A nanobody against Campylobacter YbeY

The nanobody covers a patch of the endoribonuclease YbeY made of several strands, neighbouring loops and one side of a helix. Leucines and phenylalanines lie here among acidic side chains.

Target sequence, possibly one domain of the protein: MILCEEEIDISFLEKIASKMSNADVELVFVDEKTMHKINLEQRGIDKSTDVLSFPLEPNFNDLLGSIVINLDEVKTKALEFNHTQDEEIALLFIHAMLHLLGYDHEVDQGQMREKEKELIGFFKLPPSLIIRTQKGE

Starting nanobody: QVQLVESGGGLVQAGGSLRLSCAASGYTFNGLFMGWYRQAPGKERELVAGIFLLSTVKYYADSVKGRFTISRDNAKNTVYLQMNSLKPEDTAVYYCAAARGDGGAYDYWGQGTQVTVSS

Predicted starting complex, target first:
């Protein structure tokens, strides 16, 4: 389900991924400098961000694409919101997975936000993660 | 302009081996994903193997695991597919494809190379 070469324990993320899709997804954890470089080279944006998602063409693939998570942002946001790093990673992963599945909160009627809230509740993650998503656009 | 040029296809006996090459020009290997797809007559195109360029993680379809190996040579901007223990059901046109990082579909496809495995 999740293709990840990092030695980080991703077993909880695998439960989330299997709830959301039967397809495979690449997961990469990076630092702030690496995220900045990826965002510049791949998106043309000369700044870092917390998470990037890169979808592949859905018609040909059992592979959704790639998710890149900035662990430096995870640490900062976990401290800011009094969450664990794992809780912040789970939020970013859910958000990125929804984008890979075709959700787009910038043009929808709130469907992506409702799905995020549903999944946060289902996995018994802190409800304060919902507030975090509303501020972290 | 980005171009992908496949080579290495041909006719081979069952149990044999072939090595496909996909040379990329105008495309940097700091993109996202390069993959090999195949399409047999009357079937849909399928992803066979791929390599993620950010992490070097490799993907294989279940039908080819243990028999096919994808690799890359960054100095030559080339991705290879080593195909061993070939079976008649591997007969197809094999396409190289690459994905850019602008959130889209595969933007670049090769013209394809025929692989025919005789029984």
């Amino acid at each position: 389900m999740i293709l990840c070469e990092e030695e980080i324990d991703i077993s909880f993320l695998e439960k989330i991924a299997s709830k959301m899709s039967n397809a495979d997804v690449e997961l990469v954890f990076v630092d702030e400098k690496t995220m900045h470089k990826i965002n510049l080279e791949q998106r043309g944006i000369d700044k870092s961000t917390d998470v990037l998602s890169f979808p592949l063409e859905p018609n040909f693939n059992d592979l959704l694409g790639s998710i890149v998570i900035n662990l430096d942002e995870v640490k900062t946001k976990a401290l800011e919101f009094n969450h664990t790093q794992d809780e912040e990673i789970a939020l970013l992963f859910i958000h990125a997975m929804l984008h890979l599945l075709g959700y787009d909160h910038e043009v929808d009627q709130g469907q992506m936000r409702e799905k995020e809230k549903e999944l946060i509740g289902f996995f018994k993650l802190p409800p304060s993660l919902i507030i975090r998503t509303q501020k972290g656009e | 302009q980005v171009q992908l040029v496949e080579s290495g296809g041909g006719l081979v006996q069952a149990g044999g081996s072939l090595r496909l090459s996909c040379a990329a020009s105008g495309y940097t290997f700091n993109g996202l994903f390069m993959g090999w797809y195949r399409q047999a007559p009357g079937k849909e195109r399928e992803l066979v193997a791929g390599i993620f360029l950010l992490s070097t993680v490799k993907y294989y379809a279940d039908s080819v695991k243990g028999r096919f190996t994808i690799s890359r040579d960054n100095a030559k901007n080339t991705v290879y597919l080593q195909m061993n223990s070939l079976k008649p059901e591997d007969t197809a046109v094999y396409y190289c494809a690459a994905a850019r990082g602008d959130g889209g579909a595969y933007d670049y496809w090769g013209q394809g190379t025929q692989v025919t495995v005789s029984s």

Numbering runs sequentially along each chain, without an antibody scheme. All structures and changes in binding are computed, not measured. Mutations are always in the binder, and each design is compared with the parent sequence, the best one so far.

Q: What happens with L to E at position 32, in CDR1?

A: The mutation is predicted to be strongly deleterious. L32 packs against target F54, whereas the mutant cannot be placed with confidence. A carboxylate is probably a poor partner for that nonpolar ring.

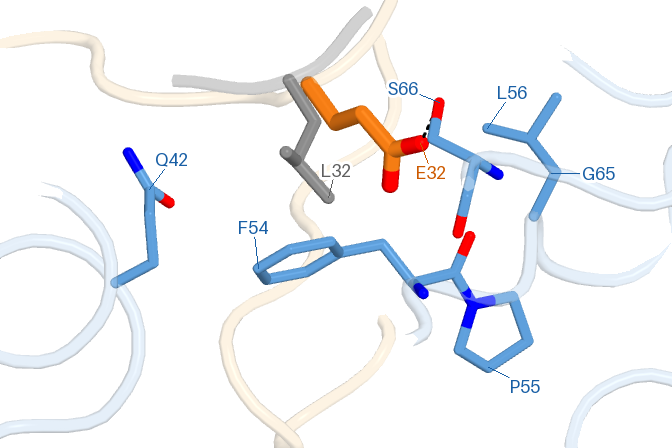
L to E at position 32 near target F54 and L56, with the old side chain gray, the new one orange and target residues blue. These views use one predicted model apiece and draw its polar contacts as dashes; the description keeps to bonds found in a majority of the models.

Q: What about A to H at position 99, in CDR3?

A: This is predicted to stabilize the complex. Alanine only grazes target L56, while histidine packs against it, plausibly filling spare room. Binder Y59 also gains contact with target D24. H99 joins the parent sequence.

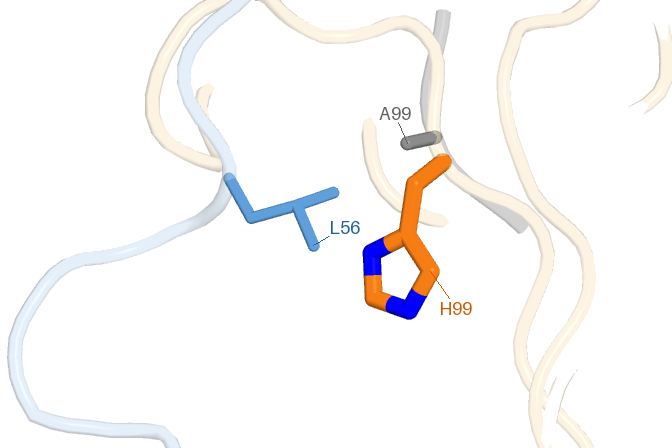
A to H at position 99, beside target L56.

Q: Suppose we combine F to V at position 52, in CDR2, with R to K at position 100, in CDR3?

A: The pair is predicted to destabilize the complex greatly, and no reliable pose emerges. F52 rests on target E26 and L63, while R100 merely brushes target E41, Q42 and F54. Losing the ring is the likelier cause, but this design cannot separate the mutations.

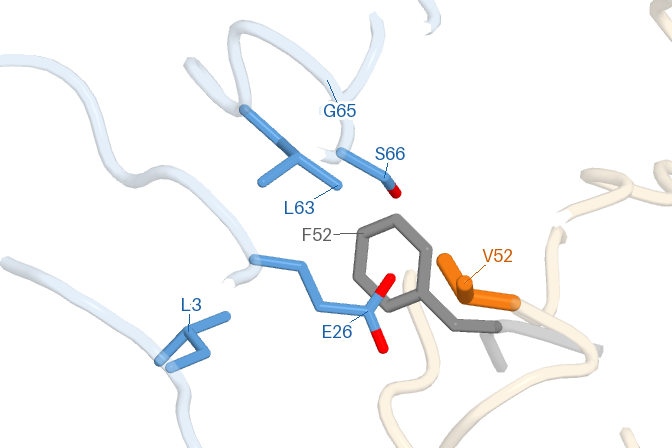
F to V at position 52, with target L3, E26 and L63.

Q: How does F to M at position 52 fare?

A: It is predicted to be strongly deleterious, with an uncertain pose. Methionine is hydrophobic but flexible, so the packing on target E26 and L63 may need a flat, rigid ring.

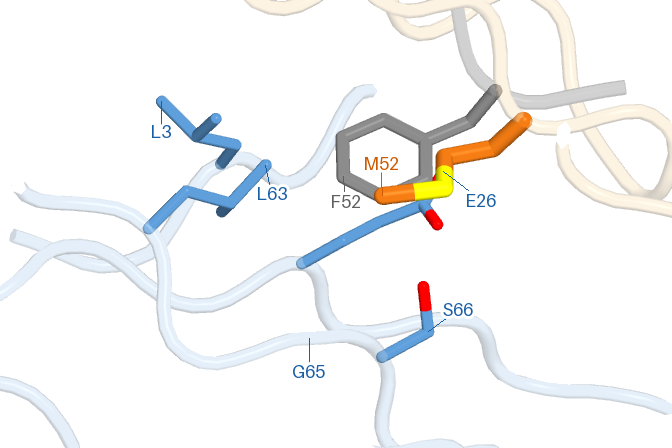
F to M at position 52, near target E26 and L63.

Q: What does Y to H at position 59, in CDR2, do?

A: It is predicted to destabilize the complex. Tyrosine lies against target L3, D24 and L63, and histidine keeps only L63. Binder L47 and W109 also lose their packing on target L63 and F60, respectively. The smaller ring apparently covers too little.

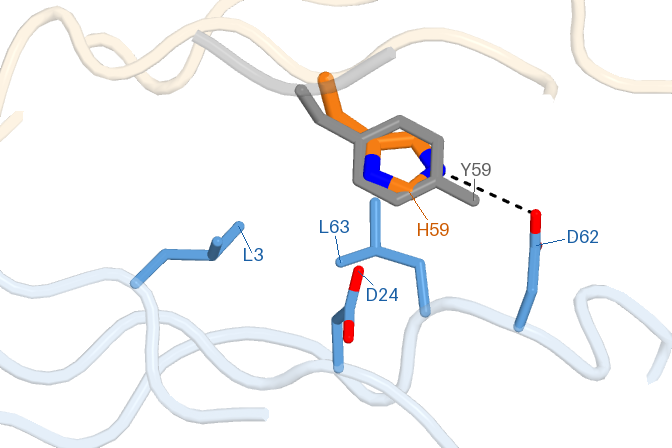
Y to H at position 59, with target L3, D24 and L63.

Q: Now take F to L at position 33, in CDR1, with G to K at position 103, in CDR3. What follows?

A: Together they are predicted to be deleterious. F33 spans target L56 and L63, but leucine reaches only L56. Lysine packs on target P55, replacing glycine's backbone hydrogen bond to that residue. Either mutation could be responsible.

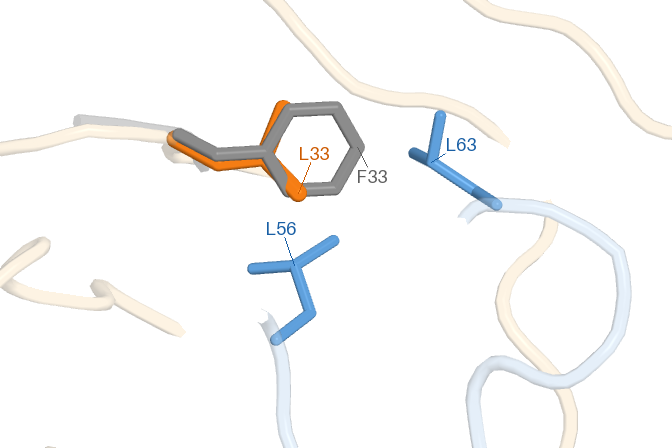
F to L at position 33, beside target L56 and L63.

Q: And G to Y at position 103?

A: This mutation is predicted to destabilize the complex. Again, packing on target P55 replaces the backbone hydrogen bond. Glycine may permit a close approach or a loop shape that large side chains disturb.

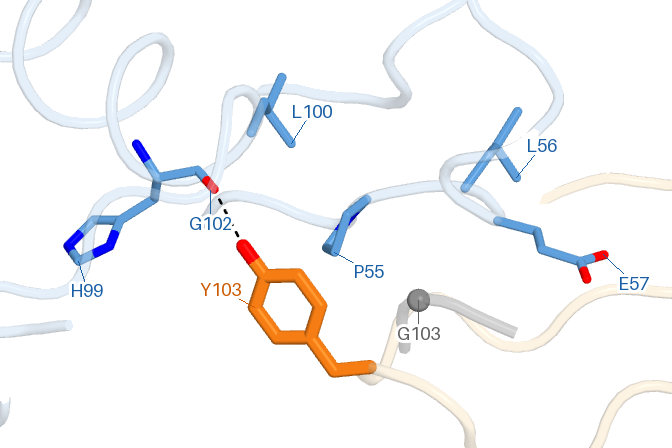
G to Y at position 103, near target P55, L56 and E57.

Q: What comes of F to G at position 33 together with F to L at position 52?

A: The combination is predicted to be severely deleterious, and its pose is unreliable. It removes the rings that flank target L63 and also cover target L56 and E26. Hydrophobic packing presumably suffers, though we cannot apportion the loss.

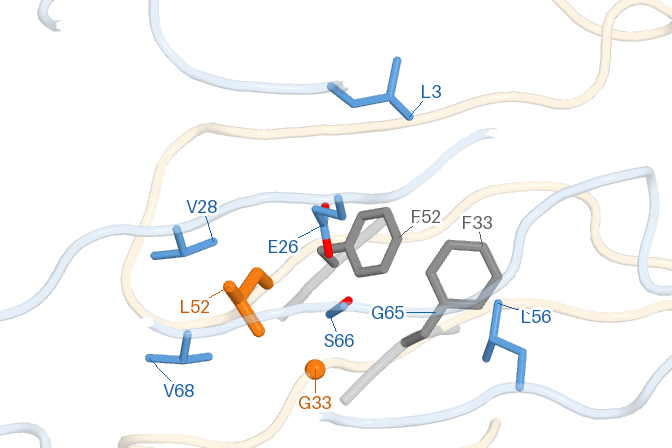
F to L at position 52 and F to G at position 33, with target E26 and L56.

Q: How about L to R at position 32 plus Y to N at position 59?

A: These are predicted to destabilize the complex sharply, leaving no trustworthy pose. L32 packs on target F54, and Y59 on target L3, D24 and L63. Both replacements are more polar, and either could spoil that packing.

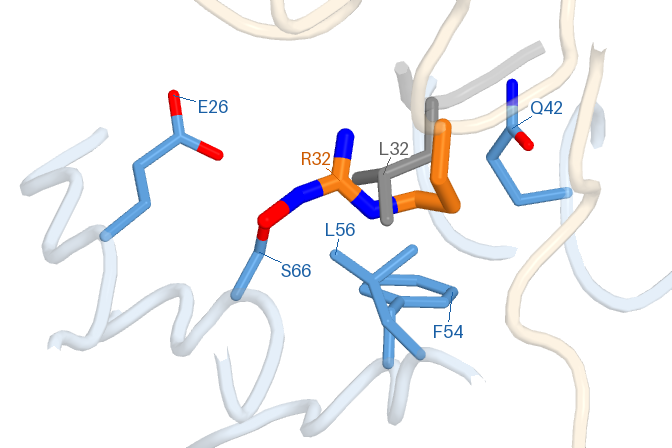
L to R at position 32, near target E26, F54 and L56.

Q: What is the effect of S to T at position 55, in CDR2?

A: It is predicted to be beneficial. Threonine keeps serine's hydrogen bond to target E26 and adds packing against target V28. The extra methyl group likely buys nonpolar contact without sacrificing the hydroxyl. T55 is carried forward.

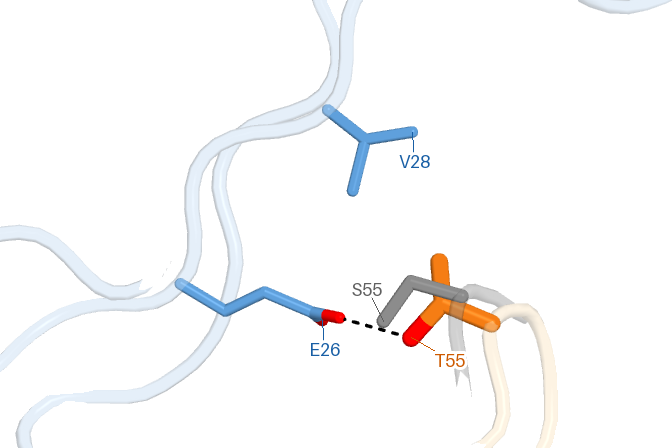
S to T at position 55, with target E26 and V28.

Q: What if H to E at position 99 accompanies G to Y at position 103?

A: The design is predicted to be strongly deleterious. Glutamate still packs on target L56 and adds a hydrogen bond to the backbone of target E57. Tyrosine packs on target P55, which loses its backbone bonds to binder positions 102 and 103. The tyrosine alone cost less in an earlier parent sequence, so glutamate may add a penalty, perhaps by bringing negative charge near E57.

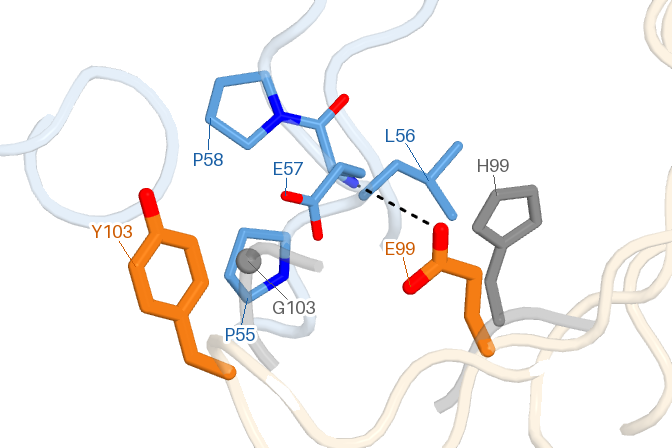
G to Y at position 103 and H to E at position 99, near target P55, L56 and E57.

Q: What does F to L at position 52 do by itself?

A: Alone, it is predicted to destabilize the complex greatly, with no dependable pose. Like methionine, leucine seems unable to replace the ring against target E26 and L63. This mutation could therefore suffice to explain the earlier double mutant containing it.

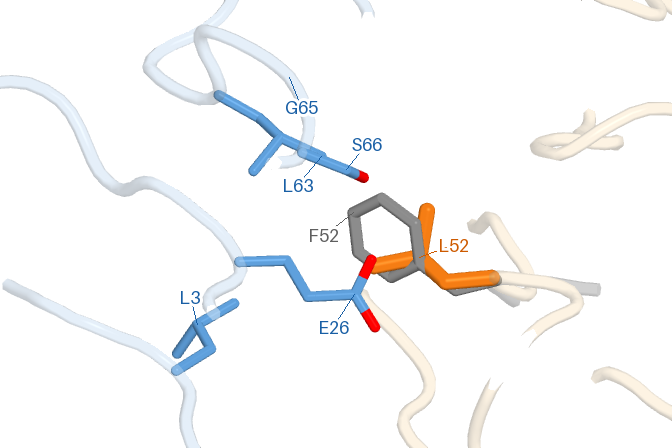
F to L at position 52, beside target L3, E26 and L63.

Q: Consider G to H at position 104, in CDR3. What happens?

A: It is predicted to be strongly deleterious. Glycine skims target P55 and E57, histidine skims only E57, and binder D102 loses its backbone bond to P55. These small differences hardly explain so large an effect; the loop's shape may depend on glycine.

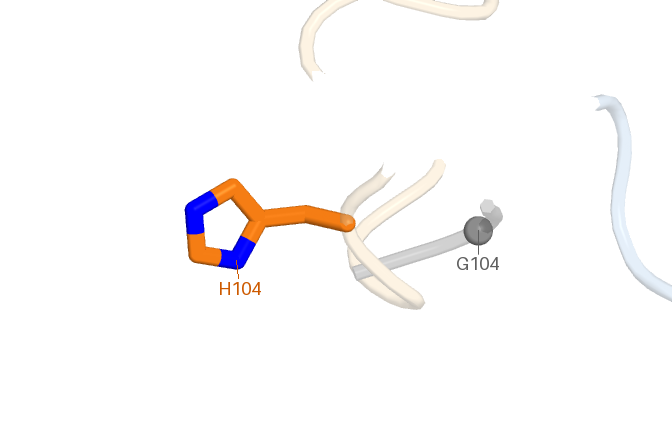
G to H at position 104, with the old binder overlaid on the new pose and no target residue near enough to draw.

Q: How does L to F at position 32 fare alongside V to I at position 57, in CDR2?

A: The pair is predicted to stabilize the complex. Leucine touches target F54 and S66, whereas phenylalanine packs on F54 and L56. Isoleucine extends valine's contact with target E5 to L3 and C4. Binder F52 gains target L3, binder L54 gains target F54, and binder G101 makes a backbone hydrogen bond to target R43. The backbone bonds from binder D102 and G103 to target P55 disappear, so they seem dispensable. Broader packing probably helps, though neither mutation can claim the credit alone. Both enter the parent sequence.

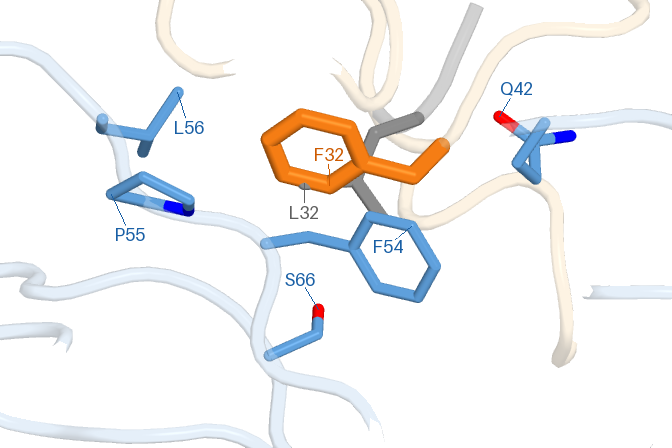
L to F at position 32, with target F54, L56 and S66.

Q: What about G to T at position 31, in CDR1?

A: This is predicted to be neutral. Glycine's backbone hydrogen bond to target Q42 gives way to a glancing contact. Binder N30 also loses its bond to Q42, and binder L54 leaves target F54, while binder Y37 gains packing on target F60. The changes may offset one another, and the parent sequence keeps glycine.

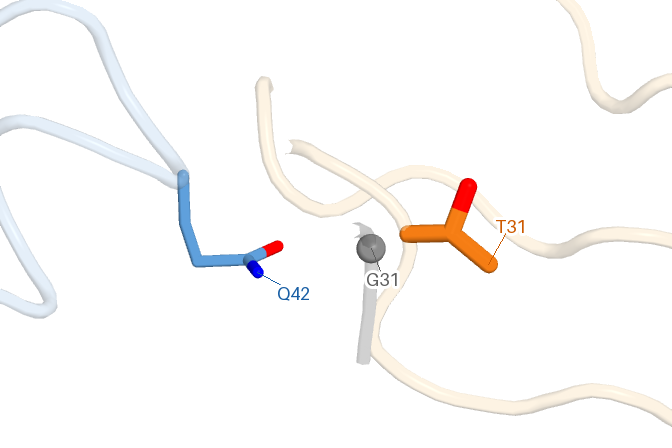
G to T at position 31, beside target Q42.

Q: What follows from Y to K at position 59?

A: The mutation is predicted to be deleterious. Tyrosine packs on target D24 and L63; lysine keeps L63 and forms a salt bridge with D24. Binder L47 loses target L63, as it did with histidine here, among other shifts. The charge pair apparently cannot replace tyrosine's broad ring.

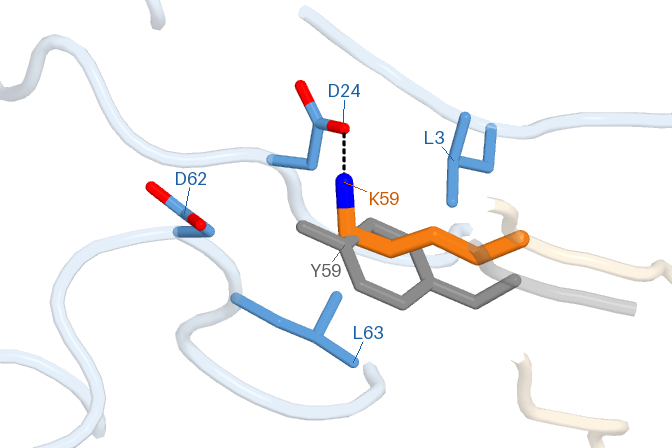
Y to K at position 59, near target D24 and L63.

Q: And F to E at position 32?

A: It is predicted to destabilize the complex. Glutamate retains target F54 and hydrogen bonds to target S66, but loses target L56 and sits near the like charge of target E26. The CDR3 backbone bonds to target P55 return, while packing by binder F52, L54 and I57 thins. Repulsion and lost nonpolar contact would also fit the larger penalty for glutamate in the starting nanobody.

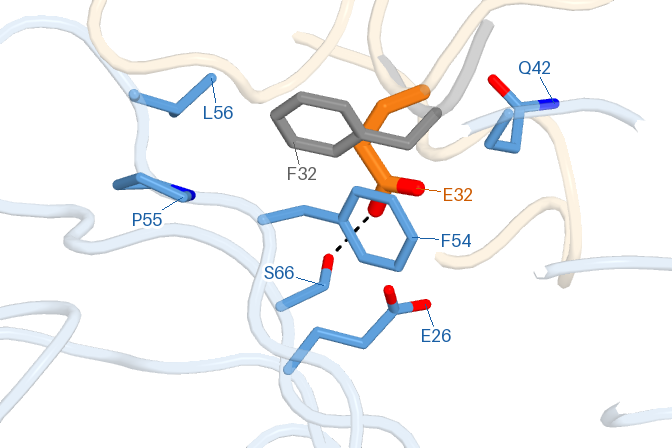
F to E at position 32, with target E26, F54, L56 and S66.

Q: What does F to Y at position 52 do?

A: It is predicted to be severely deleterious, and the mutant has no credible pose. Phenylalanine packs on target L3, E26 and L63. Tyrosine adds only a hydroxyl, which suggests a snug site with no room or partner for that group.

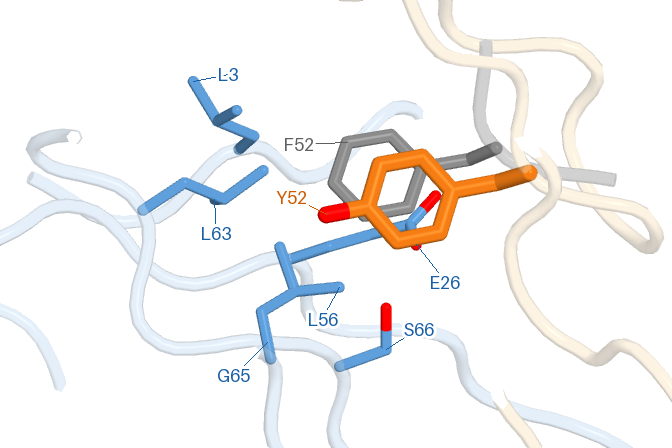
F to Y at position 52, near target L3, E26 and L63.

The best design overall carries L to F at position 32, S to T at position 55, V to I at position 57 and A to H at position 99. It is predicted to bind far better than the start, with a confidently modelled interface.

Final nanobody: QVQLVESGGGLVQAGGSLRLSCAASGYTFNGFFMGWYRQAPGKERELVAGIFLLTTIKYYADSVKGRFTISRDNAKNTVYLQMNSLKPEDTAVYYCAAHRGDGGAYDYWGQGTQVTVSS

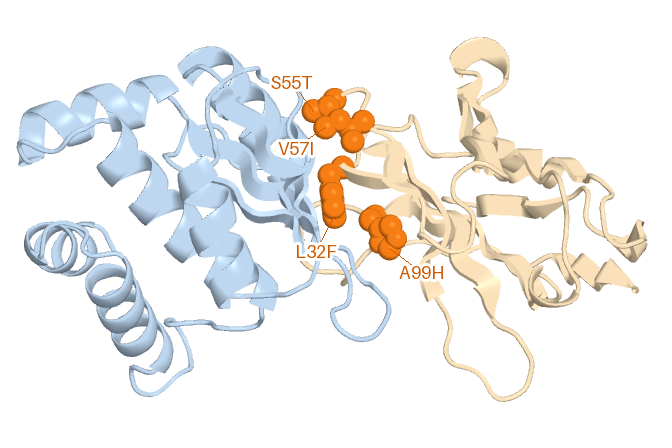
The final complex, with the target pale blue, the binder pale orange and side chains that differ from the start as orange spheres.

For this target, the predictions favor close packing on its nonpolar residues. Binder position 52 needs phenylalanine against target L3, E26 and L63, since neither aliphatic side chains nor tyrosine substitute. Binder Y59 supplies a broad ring over target D24 and L63, T55 a hydroxyl for target E26 and a methyl for target V28, and H99 bulk against target L56. Binder F32 and I57, favored as a pair, cover target F54 and L56 and the stretch from target L3 to E5. Binder F33, never mutated alone, bridges target L56 and L63.

The predictions argue against charge at binder position 32, histidine or lysine at 59, and bulky replacements for the glycines at 103 and 104. They give little reward to a new hydrogen bond or salt bridge that comes at the expense of packing.